A nanobody against a TetR family regulator

The target is a TetR family transcriptional regulator from Ruegeria pomeroyi.

Target sequence: MPTQNRREESAAATRQLLLDAAARMFSQQGFAKTSLSDIAARAGATKGALYHHFSGKEALYASCYEQQAAKVAAIVRAAGTSGDPWQDTLEKCRAFLGCARLRHLNAVPIQEAIIVLGWQRWRELDSAHTMGELELALARLSDAGLLGSFDRRLLADSLFAVLVSAMMTLSESRDRAATEAELMRQLSAFLSGVMSASNRPIESEGT

Starting nanobody, numbered sequentially along the chain: EVQLVESGGGVVQPGGSLRLSCVASRIIVRERYMAWYRQTPGNQRDWLATIQTDGKTFYADSVKGRFTVSRDNAKNTVYLQMNSLRPEDTALYYCRDYQLNYWGQGTLVTVSS

A model of the two together, with the target as the first chain:
Amino acid sequence: MPTQNRREESAAATRQLLLDAAARMFSQQGFAKTSLSDIAARAGATKGALYHHFSGKEALYASCYEQQAAKVAAIVRAAGTSGDPWQDTLEKCRAFLGCARLRHLNAVPIQEAIIVLGWQRWRELDSAHTMGELELALARLSDAGLLGSFDRRLLADSLFAVLVSAMMTLSESRDRAATEAELMRQLSAFLSGVMSASNRPIESEGT
Amino acid sequence: EVQLVESGGGVVQPGGSLRLSCVASRIIVRERYMAWYRQTPGNQRDWLATIQTDGKTFYADSVKGRFTVSRDNAKNTVYLQMNSLRPEDTALYYCRDYQLNYWGQGTLVTVSS
């Protein structure tokens, strides 16, 4: 009798109901104004059932963010597959920005997640998701000789900050097509500048 | 205005060799990241090789060991030496300046069995 499998499937379903309710409430009210009691009530569950699955509000928030980040990462991964490493990187950036207009892909905004979780915890968590996809794209540029010798982790952090800022600007824009085109032009210029700067010889200081 | 003019394409048998040239005007190729790409009908352009300003070269796995990118600074020209050519190398070949996102018109290479 597979009683253990049924308990695991039921627990997973209950956990998902709590995640769905939490993501909706965090999206509507933000982290600070959302209570665990309200989340449990919206999910049709007790606060005790919620604590069975999550240690607290921050843990539940992190799980909501990670579920969203996995979906965004999948979209970015699927974009830019032409075999042109430069164009592919730009198309992945465009796909990332496009997620800003899809409510279910920006319900737990990255800028809030960084504040709530802190930089270090957020960075470690997102390494398996959207930051991971950016790092892979930069690795492909480096393999193609388009990136030079910059510290790739720090470069990924810097480029990601530019992308998050662009995403916020685009989500508030009234002329999305024109704004996106300008942001992509600036991202292209940024990457070109990084390529040019990284090719300068280090030992040119003299002997 | 910048111009990139590719030449040296033609028809060659499998196993043969061909050298493509890209003559640049109004840029200095040794100061640029220059690349070779190719395109088959109905597909996007595929990156093949890059030469950096310091002369370092990089290759796609599909051509590594068979293709060599080089340049002649006195002639302001970038070359692609293609050896051990295969039918799947049949394509339109383009030279690119990355900083200006400039492409030439391409030169056709046909590898016929």
């Amino acid at each position: 009798m597979p009683t253990q499998n049924r308990r695991e499937e039921s627990a997973a379903a209950t956990r998902q109901l709590l995640l769905d309710a939490a993501a909706r409430m965090f999206s509507q009210q933000g982290f600070a104004k959302t209570s665990l009691s309200d989340i449990a009530a919206r999910a049709g569950a007790t606060k005790g059932a919620l604590y069975h699955h999550f240690s607290g509000k921050e843990a539940l928030y992190a799980s909501c963010y990670e579920q969203q980040a996995a979906k965004v990462a999948a979209i970015v991964r699927a974009a830019g597959t032409s075999g042109d490493p430069w164009q592919d990187t730009l198309e992945k950036c465009r796909a990332f920005l496009g997620c800003a207009r899809l409510r279910h892909l920006n319900a737990v905004p990255i800028q809030e997640a960084i504040i709530v979780l802190g930089w270090q915890r957020w960075r470690e968590l997102d390494s398996a998701h959207t930051m991971g996809e950016l790092e892979l794209a930069l690795a492909r540029l480096s393999d193609a000789g388009l990136l030079g010798s910059f510290d790739r982790r720090l470069l990924a952090d810097s480029l990601f900050a530019v992308l998050v800022s662009a995403m916020m600007t685009l989500s508030e824009s009234r002329d999305r097509a024109a704004t996106e085109a300008e942001l992509m032009r600036q991202l292209s210029a940024f990457l070109s500048g990084v390529m040019s700067a990284s090719n300068r010889p280090i030992e040119s200081e003299g002997t | 205005e910048v111009q990139l003019v590719e030449s040296g394409g033609g028809v060659v048998q499998p196993g043969g060799s061909l050298r493509l040239s890209c003559v640049a005007s109004r840029i200095i190729v040794r100061e640029r990241y220059m690349a070779w790409y190719r395109q088959t009908p109905g597909n996007q352009r595929d990156w093949l090789a890059t030469i950096q300003t310091d002369g370092k070269t990089f290759y796609a796995d599909s051509v590594k060991g068979r293709f060599t990118v080089s340049r002649d600074n006195a002639k302001n020209t970038v070359y692609l030496q293609m050896n051990s050519l295969r039918p799947e190398d049949t394509a339109l070949y383009y030279c690119r300046d990355y900083q200006l996102n400039y492409w030439g018109q391409g030169t056709l290479v046909t590898v016929s069995s």

All structures and binding changes described here are computed predictions, and none has been confirmed by measurement.

The first design carries Glu31Leu in CDR1 and Phe58His in CDR2. The binder's Glu31 has no steady contact, while its Phe58 lies against the target's Ala144 and Gly145, where a helix gives way to a loop. The variant is predicted to bind less tightly than the starting nanobody, which remains the working design. No reliable pose emerges. A smaller, more polar ring may cover this patch less well, but either mutation could be responsible.

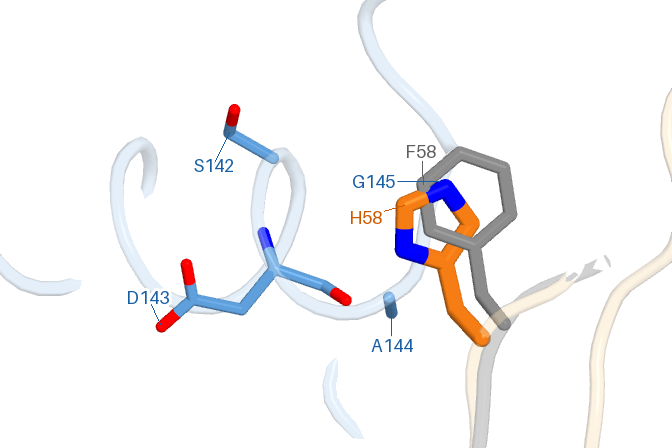
Phe58His beside target residues Ser142 to Gly145, with the old side chain gray, the new one orange and the target blue. In every panel, a dashed line is a polar contact in that particular model; only those that persist from model to model count as bonds in the text.

The next design combines Tyr98Phe and Leu100Asp in CDR3. Tyr98 rests on the target's Trp86, Leu146 and Met195, and Leu100 has no lasting partner. Modelled binding rises, and both mutations enter the working design. Phe98 keeps all three contacts, while Asp100 makes none consistently. Removing a hydroxyl plausibly suits this hydrophobic cluster, although the two effects cannot be separated.

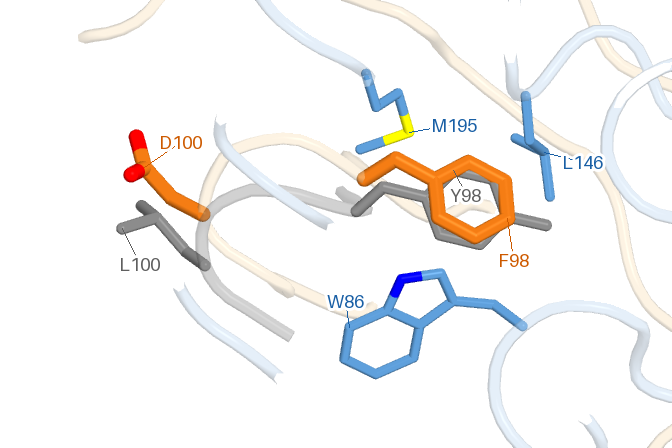
Tyr98Phe and Leu100Asp, with the target's Trp86, Leu146 and Met195.

Phe58Tyr with Phe98Thr alters the ring on the target's Ala144 and Gly145 and the ring in its hydrophobic cluster. The complex is predicted to be far weaker than that of the working design, and the pair is dropped. The binder's placement becomes uncertain. Threonine is short and polar, so it may leave the cluster poorly covered, though the added hydroxyl at 58 could also contribute.

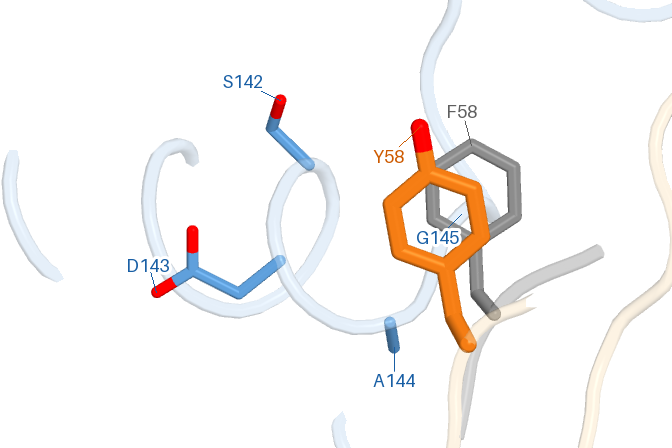
Phe58Tyr beside target residues Ser142 to Gly145.

Asp54Leu and Phe58Asn both fall in CDR2, where Asp54 only grazes the target's Asn199 and Phe58 covers its Ala144 and Gly145. Should the binder carry both, its affinity is expected to fall sharply, so neither is kept. There is no dependable pose. Exchanging a broad ring for a small amide seems the likelier cause, given how little contact Asp54 makes.

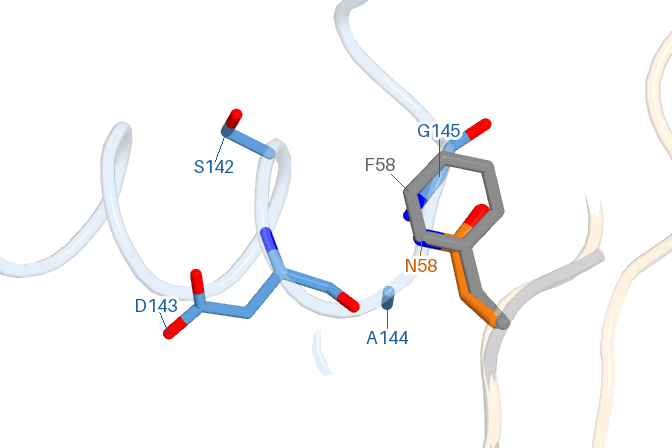
Phe58Asn, laid onto the working design's pose, beside target residues Ser142 to Gly145.

Thr50Tyr and Gln52Thr replace two CDR2 residues that hydrogen-bond to the target's backbone, at Ala144 and Gly145 respectively. For this pair, the model expects a steep fall in binding, and the working design stands. The variant finds no clear position on the target. Backbone hydrogen bonds demand precise reach, and tyrosine may be too bulky at 50, or threonine too short at 52.

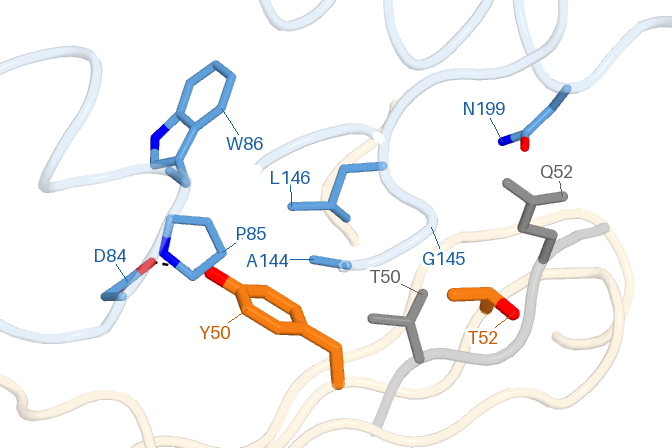
Thr50Tyr and Gln52Thr among target residues including Ala144, Gly145 and Leu146.

Phe98Met, made alone, changes the ring that meets the target's Trp86, Leu146 and Met195. In a word, the prediction is better, and Met98 joins the working design. Methionine touches the same three residues, so the list of contacts does not explain the gain. Its flexible, unbranched chain may fit among them more closely than a rigid ring does.

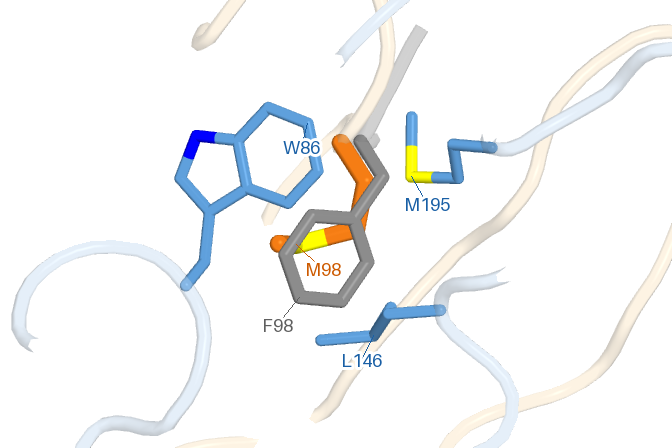
Phe98Met with the target's Trp86, Leu146 and Met195.

The following design pairs Tyr33Leu in CDR1 with Phe58Tyr. Tyr33 now lies against the target's Gly145 and Met195, and Phe58 against its Ala144 and Gly145. This variant is predicted to bind about as tightly as the working design and is not adopted. Leu33 keeps the target's Met195 and trades Gly145 for Leu146, while Tyr58 preserves both contacts. Elsewhere, the binder's Gln44 and Gln99 lose their packing against the target's Ser82 and Met195, respectively. Position 33 apparently needs no ring, and the tolerance of Tyr58 here points toward Thr98 in the earlier loss.

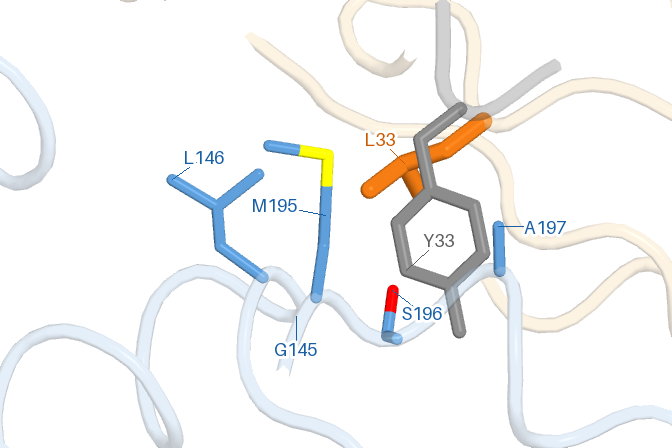
Tyr33Leu with the target's Gly145, Leu146 and Met195 to Ala197.

Gln52Arg comes next, together with Met98Tyr. Gln52 hydrogen-bonds to the backbone of the target's Gly145, and Met98 sits in the hydrophobic cluster. Computed binding drops steeply, and the working design is unchanged. Arg52 leans on the target's Gly145 without a hydrogen bond, and Tyr98 reaches its Leu146 and Met195 but not Trp86. Either loss could matter, although the cost of tyrosine would agree with the earlier results at 98.

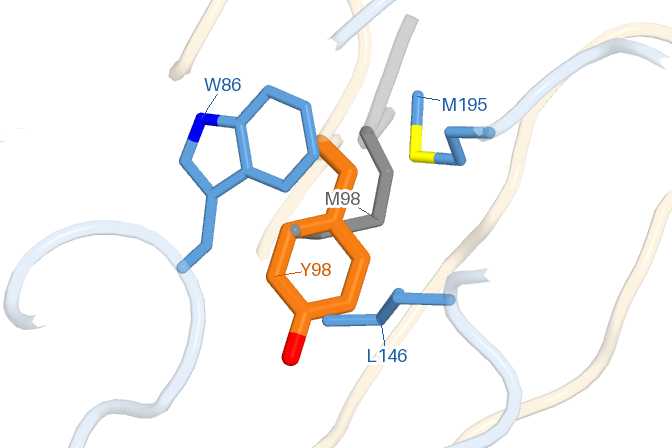
Met98Tyr with the target's Trp86, Leu146 and Met195.

Another design joins Tyr33Val to Gln52Arg, changing the ring on the target's Gly145 and Met195 and the amide bonded to the Gly145 backbone. The modelled complex is tighter than that of the working design, and both mutations are carried forward. Val33 touches only the target's Met195. Arg52 rests on the target's Gly145 and hydrogen-bonds to the backbone of Gly145, Met195 and Ala197. With its length and several donors, arginine can bridge two stretches of chain. It forms none of these bonds in the design with Tyr33 and Tyr98, so the smaller valine may give it room, or Met98 may preserve the pose it needs.

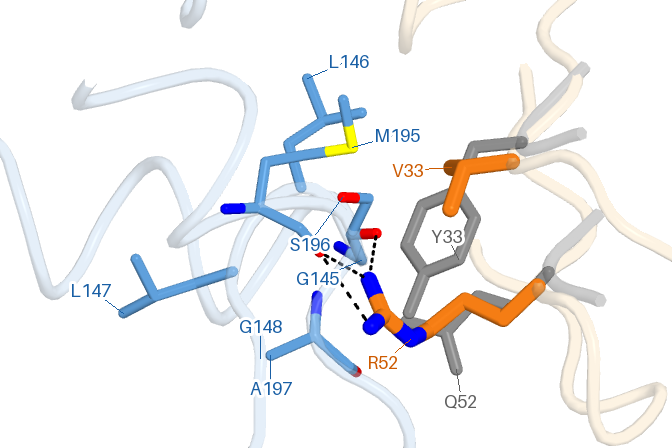
Gln52Arg and Tyr33Val with target residues Gly145 to Gly148 and Met195 to Ala197.

Phe58Thr and Arg96Tyr replace the ring over the target's Ala144 and Gly145 and the CDR3 residue that forms a salt bridge with its Asp84. With both in place, affinity is expected to fall greatly, and the design is set aside. No convincing pose is found. Tyrosine cannot supply the positive charge and threonine offers little packing surface, so both mutations are plausible causes.

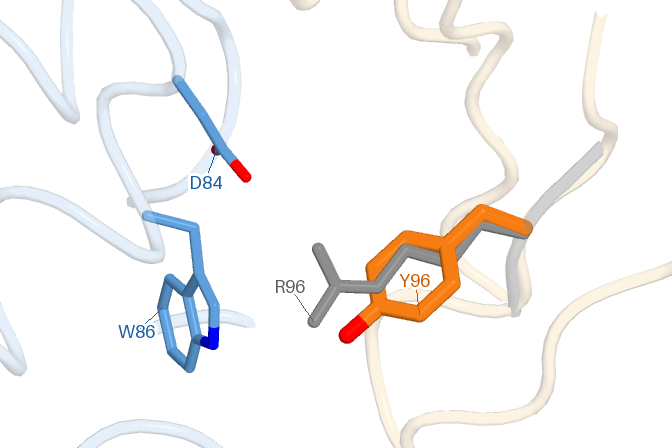
Arg96Tyr, laid onto the working design's pose, near the target's Asp84 and Trp86.

Thr50Lys is then combined with Arg52Ile. Thr50 hydrogen-bonds to the backbone of the target's Ala144 and touches Gly145, while Arg52 holds its backbone bridge. The model expects binding to fall a long way, and the pair is discarded. The binder has no well-defined pose. Isoleucine's side chain cannot donate hydrogen bonds, and lysine may be too long for threonine's place.

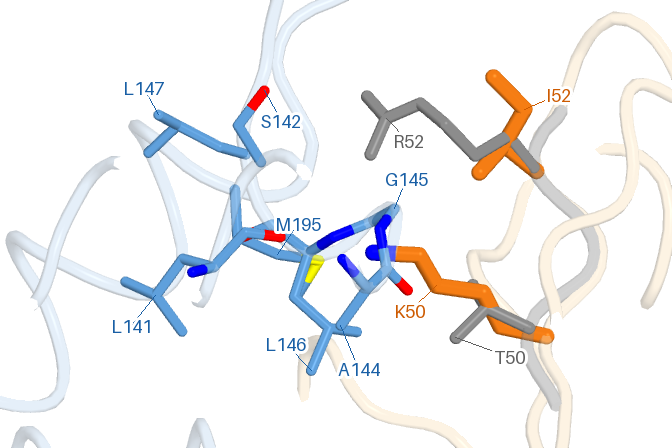
Arg52Ile and Thr50Lys, laid onto the working design's pose, near target residues including Ala144, Gly145 and Met195.

Thr50Lys alone changes the contact with the target's Ala144 and Gly145 while leaving Arg52 in place. The predicted verdict is much worse, and Thr50 stays. Again the pose is unresolved, so this mutation suffices to disrupt the modelled complex. A long, charged side chain probably cannot fit where a small hydroxyl meets the backbone at close range.

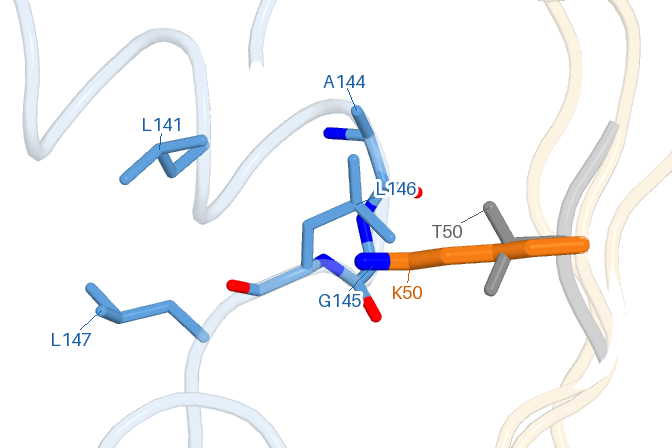
Thr50Lys, laid onto the working design's pose, near the target's Leu141 and Ala144 to Leu147.

Thr50Met with Phe58Gln changes two residues that both contact the target's Ala144 and Gly145. The variant is predicted to bind far less tightly than the working design and is not retained. Its placement cannot be trusted. Methionine lacks threonine's hydroxyl and glutamine lacks the flat ring, so the binder may lose two holds on the same turn.

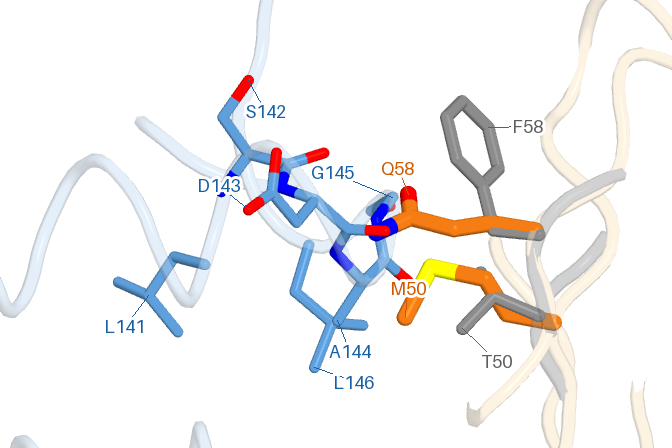
Thr50Met and Phe58Gln, laid onto the working design's pose, near target residues Leu141 to Leu146.

Phe58Trp and Met98Leu alter the residues on the target's Ala144 and Gly145 and on its Trp86, Leu146 and Met195. Binding drops heavily in the model, and the working design holds. No firm pose results, although both replacements are hydrophobic. Shape may be the difficulty, since tryptophan is larger than phenylalanine and leucine branches where methionine does not.

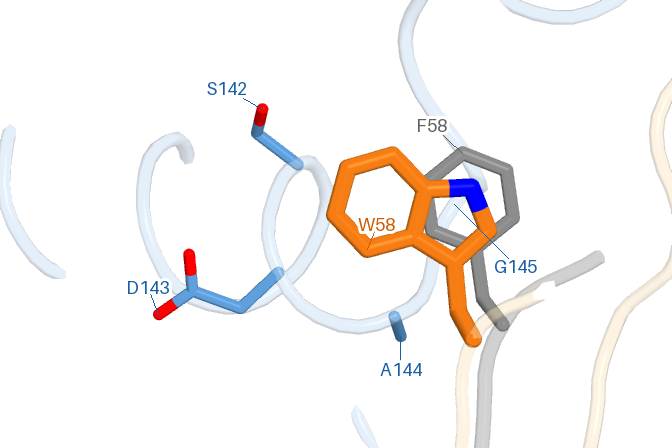
Phe58Trp beside target residues Ser142 to Gly145.

Phe58His with Met98Ile revisits the same two patches. The computed complex is far weaker than that of the working design, and both mutations are left behind. His58 still meets the target's Ala144 and Gly145, and Ile98 still meets its Trp86, Leu146 and Met195, so the contacts do not account for the loss. Histidine's polarity or isoleucine's branching could worsen the fit.

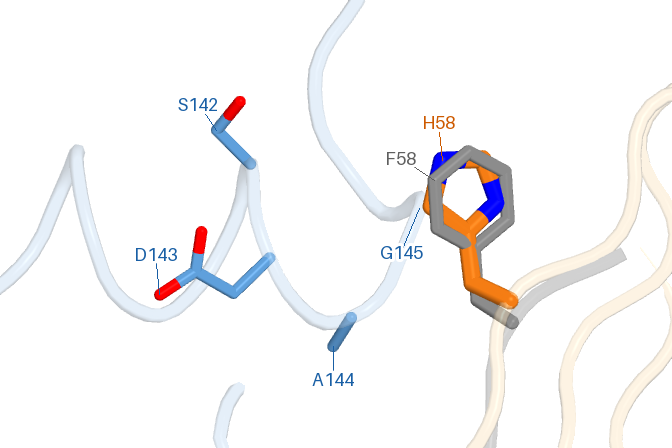
Phe58His beside target residues Ser142 to Gly145.

Arg52Ala, on its own, shortens the side chain bonded to the backbone of the target's Gly145, Met195 and Ala197. With this mutation, affinity is expected to fall markedly, so Arg52 stays. Ala52 merely brushes the target's Asn199, which also gains packing from the binder's Val33 and a backbone hydrogen bond with its Thr53. These additions apparently cannot replace the bridge, which supports a central role for the arginine.

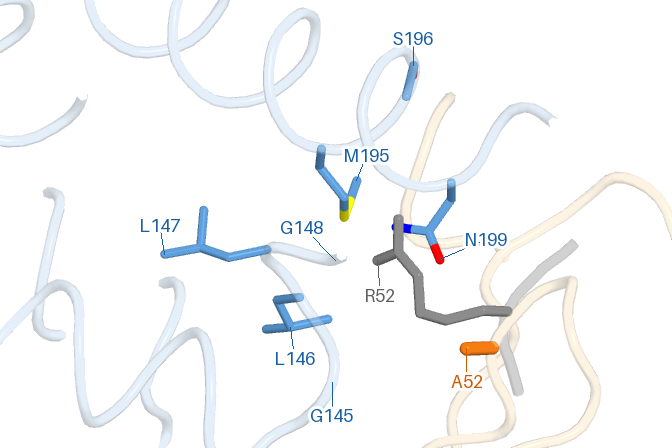
Arg52Ala with target residues including Gly145, Met195 and Asn199.

The best design overall carries Tyr33Val, Gln52Arg, Tyr98Met and Leu100Asp. It is predicted to bind far better than the starting nanobody, with a confidently modelled interface.

Final sequence: EVQLVESGGGVVQPGGSLRLSCVASRIIVRERVMAWYRQTPGNQRDWLATIRTDGKTFYADSVKGRFTVSRDNAKNTVYLQMNSLRPEDTALYYCRDMQDNYWGQGTLVTVSS

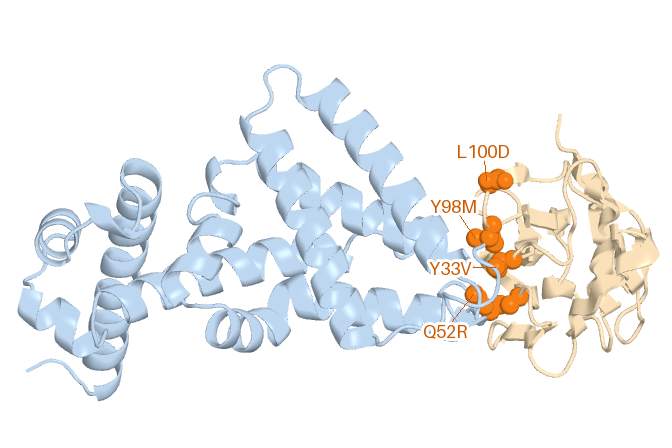
The whole final complex, with the target pale blue, the binder pale orange and the side chains that differ from the start as orange spheres.

The predictions favor a binder that hydrogen-bonds to the target's exposed backbone and fits closely against the hydrophobic cluster beside it. The clearest preferences, each supported by a single mutation, are a small threonine at 50 for the target's Ala144, a long arginine at 52 for its Gly145, Met195 and Ala197, and a flexible methionine at 98 for its Trp86, Leu146 and Met195. Paired mutations suggest a compact hydrophobic residue at 33 and phenylalanine, or possibly tyrosine, at 58.

The favored design also keeps Arg96 and the framework Tyr37 on the target's Asp84, Gln44 on its Ser82, Trp47 on its Pro85 and Ala144, and Gln99 on its Met195 and Ser196, though none of these is tested alone. The predictions argue against lysine at 50 and alanine at 52. Less certainly, they disfavor other large residues at 50, small polar or oversized residues at 58, polar or branched residues at 98, and loss of the charge at 96.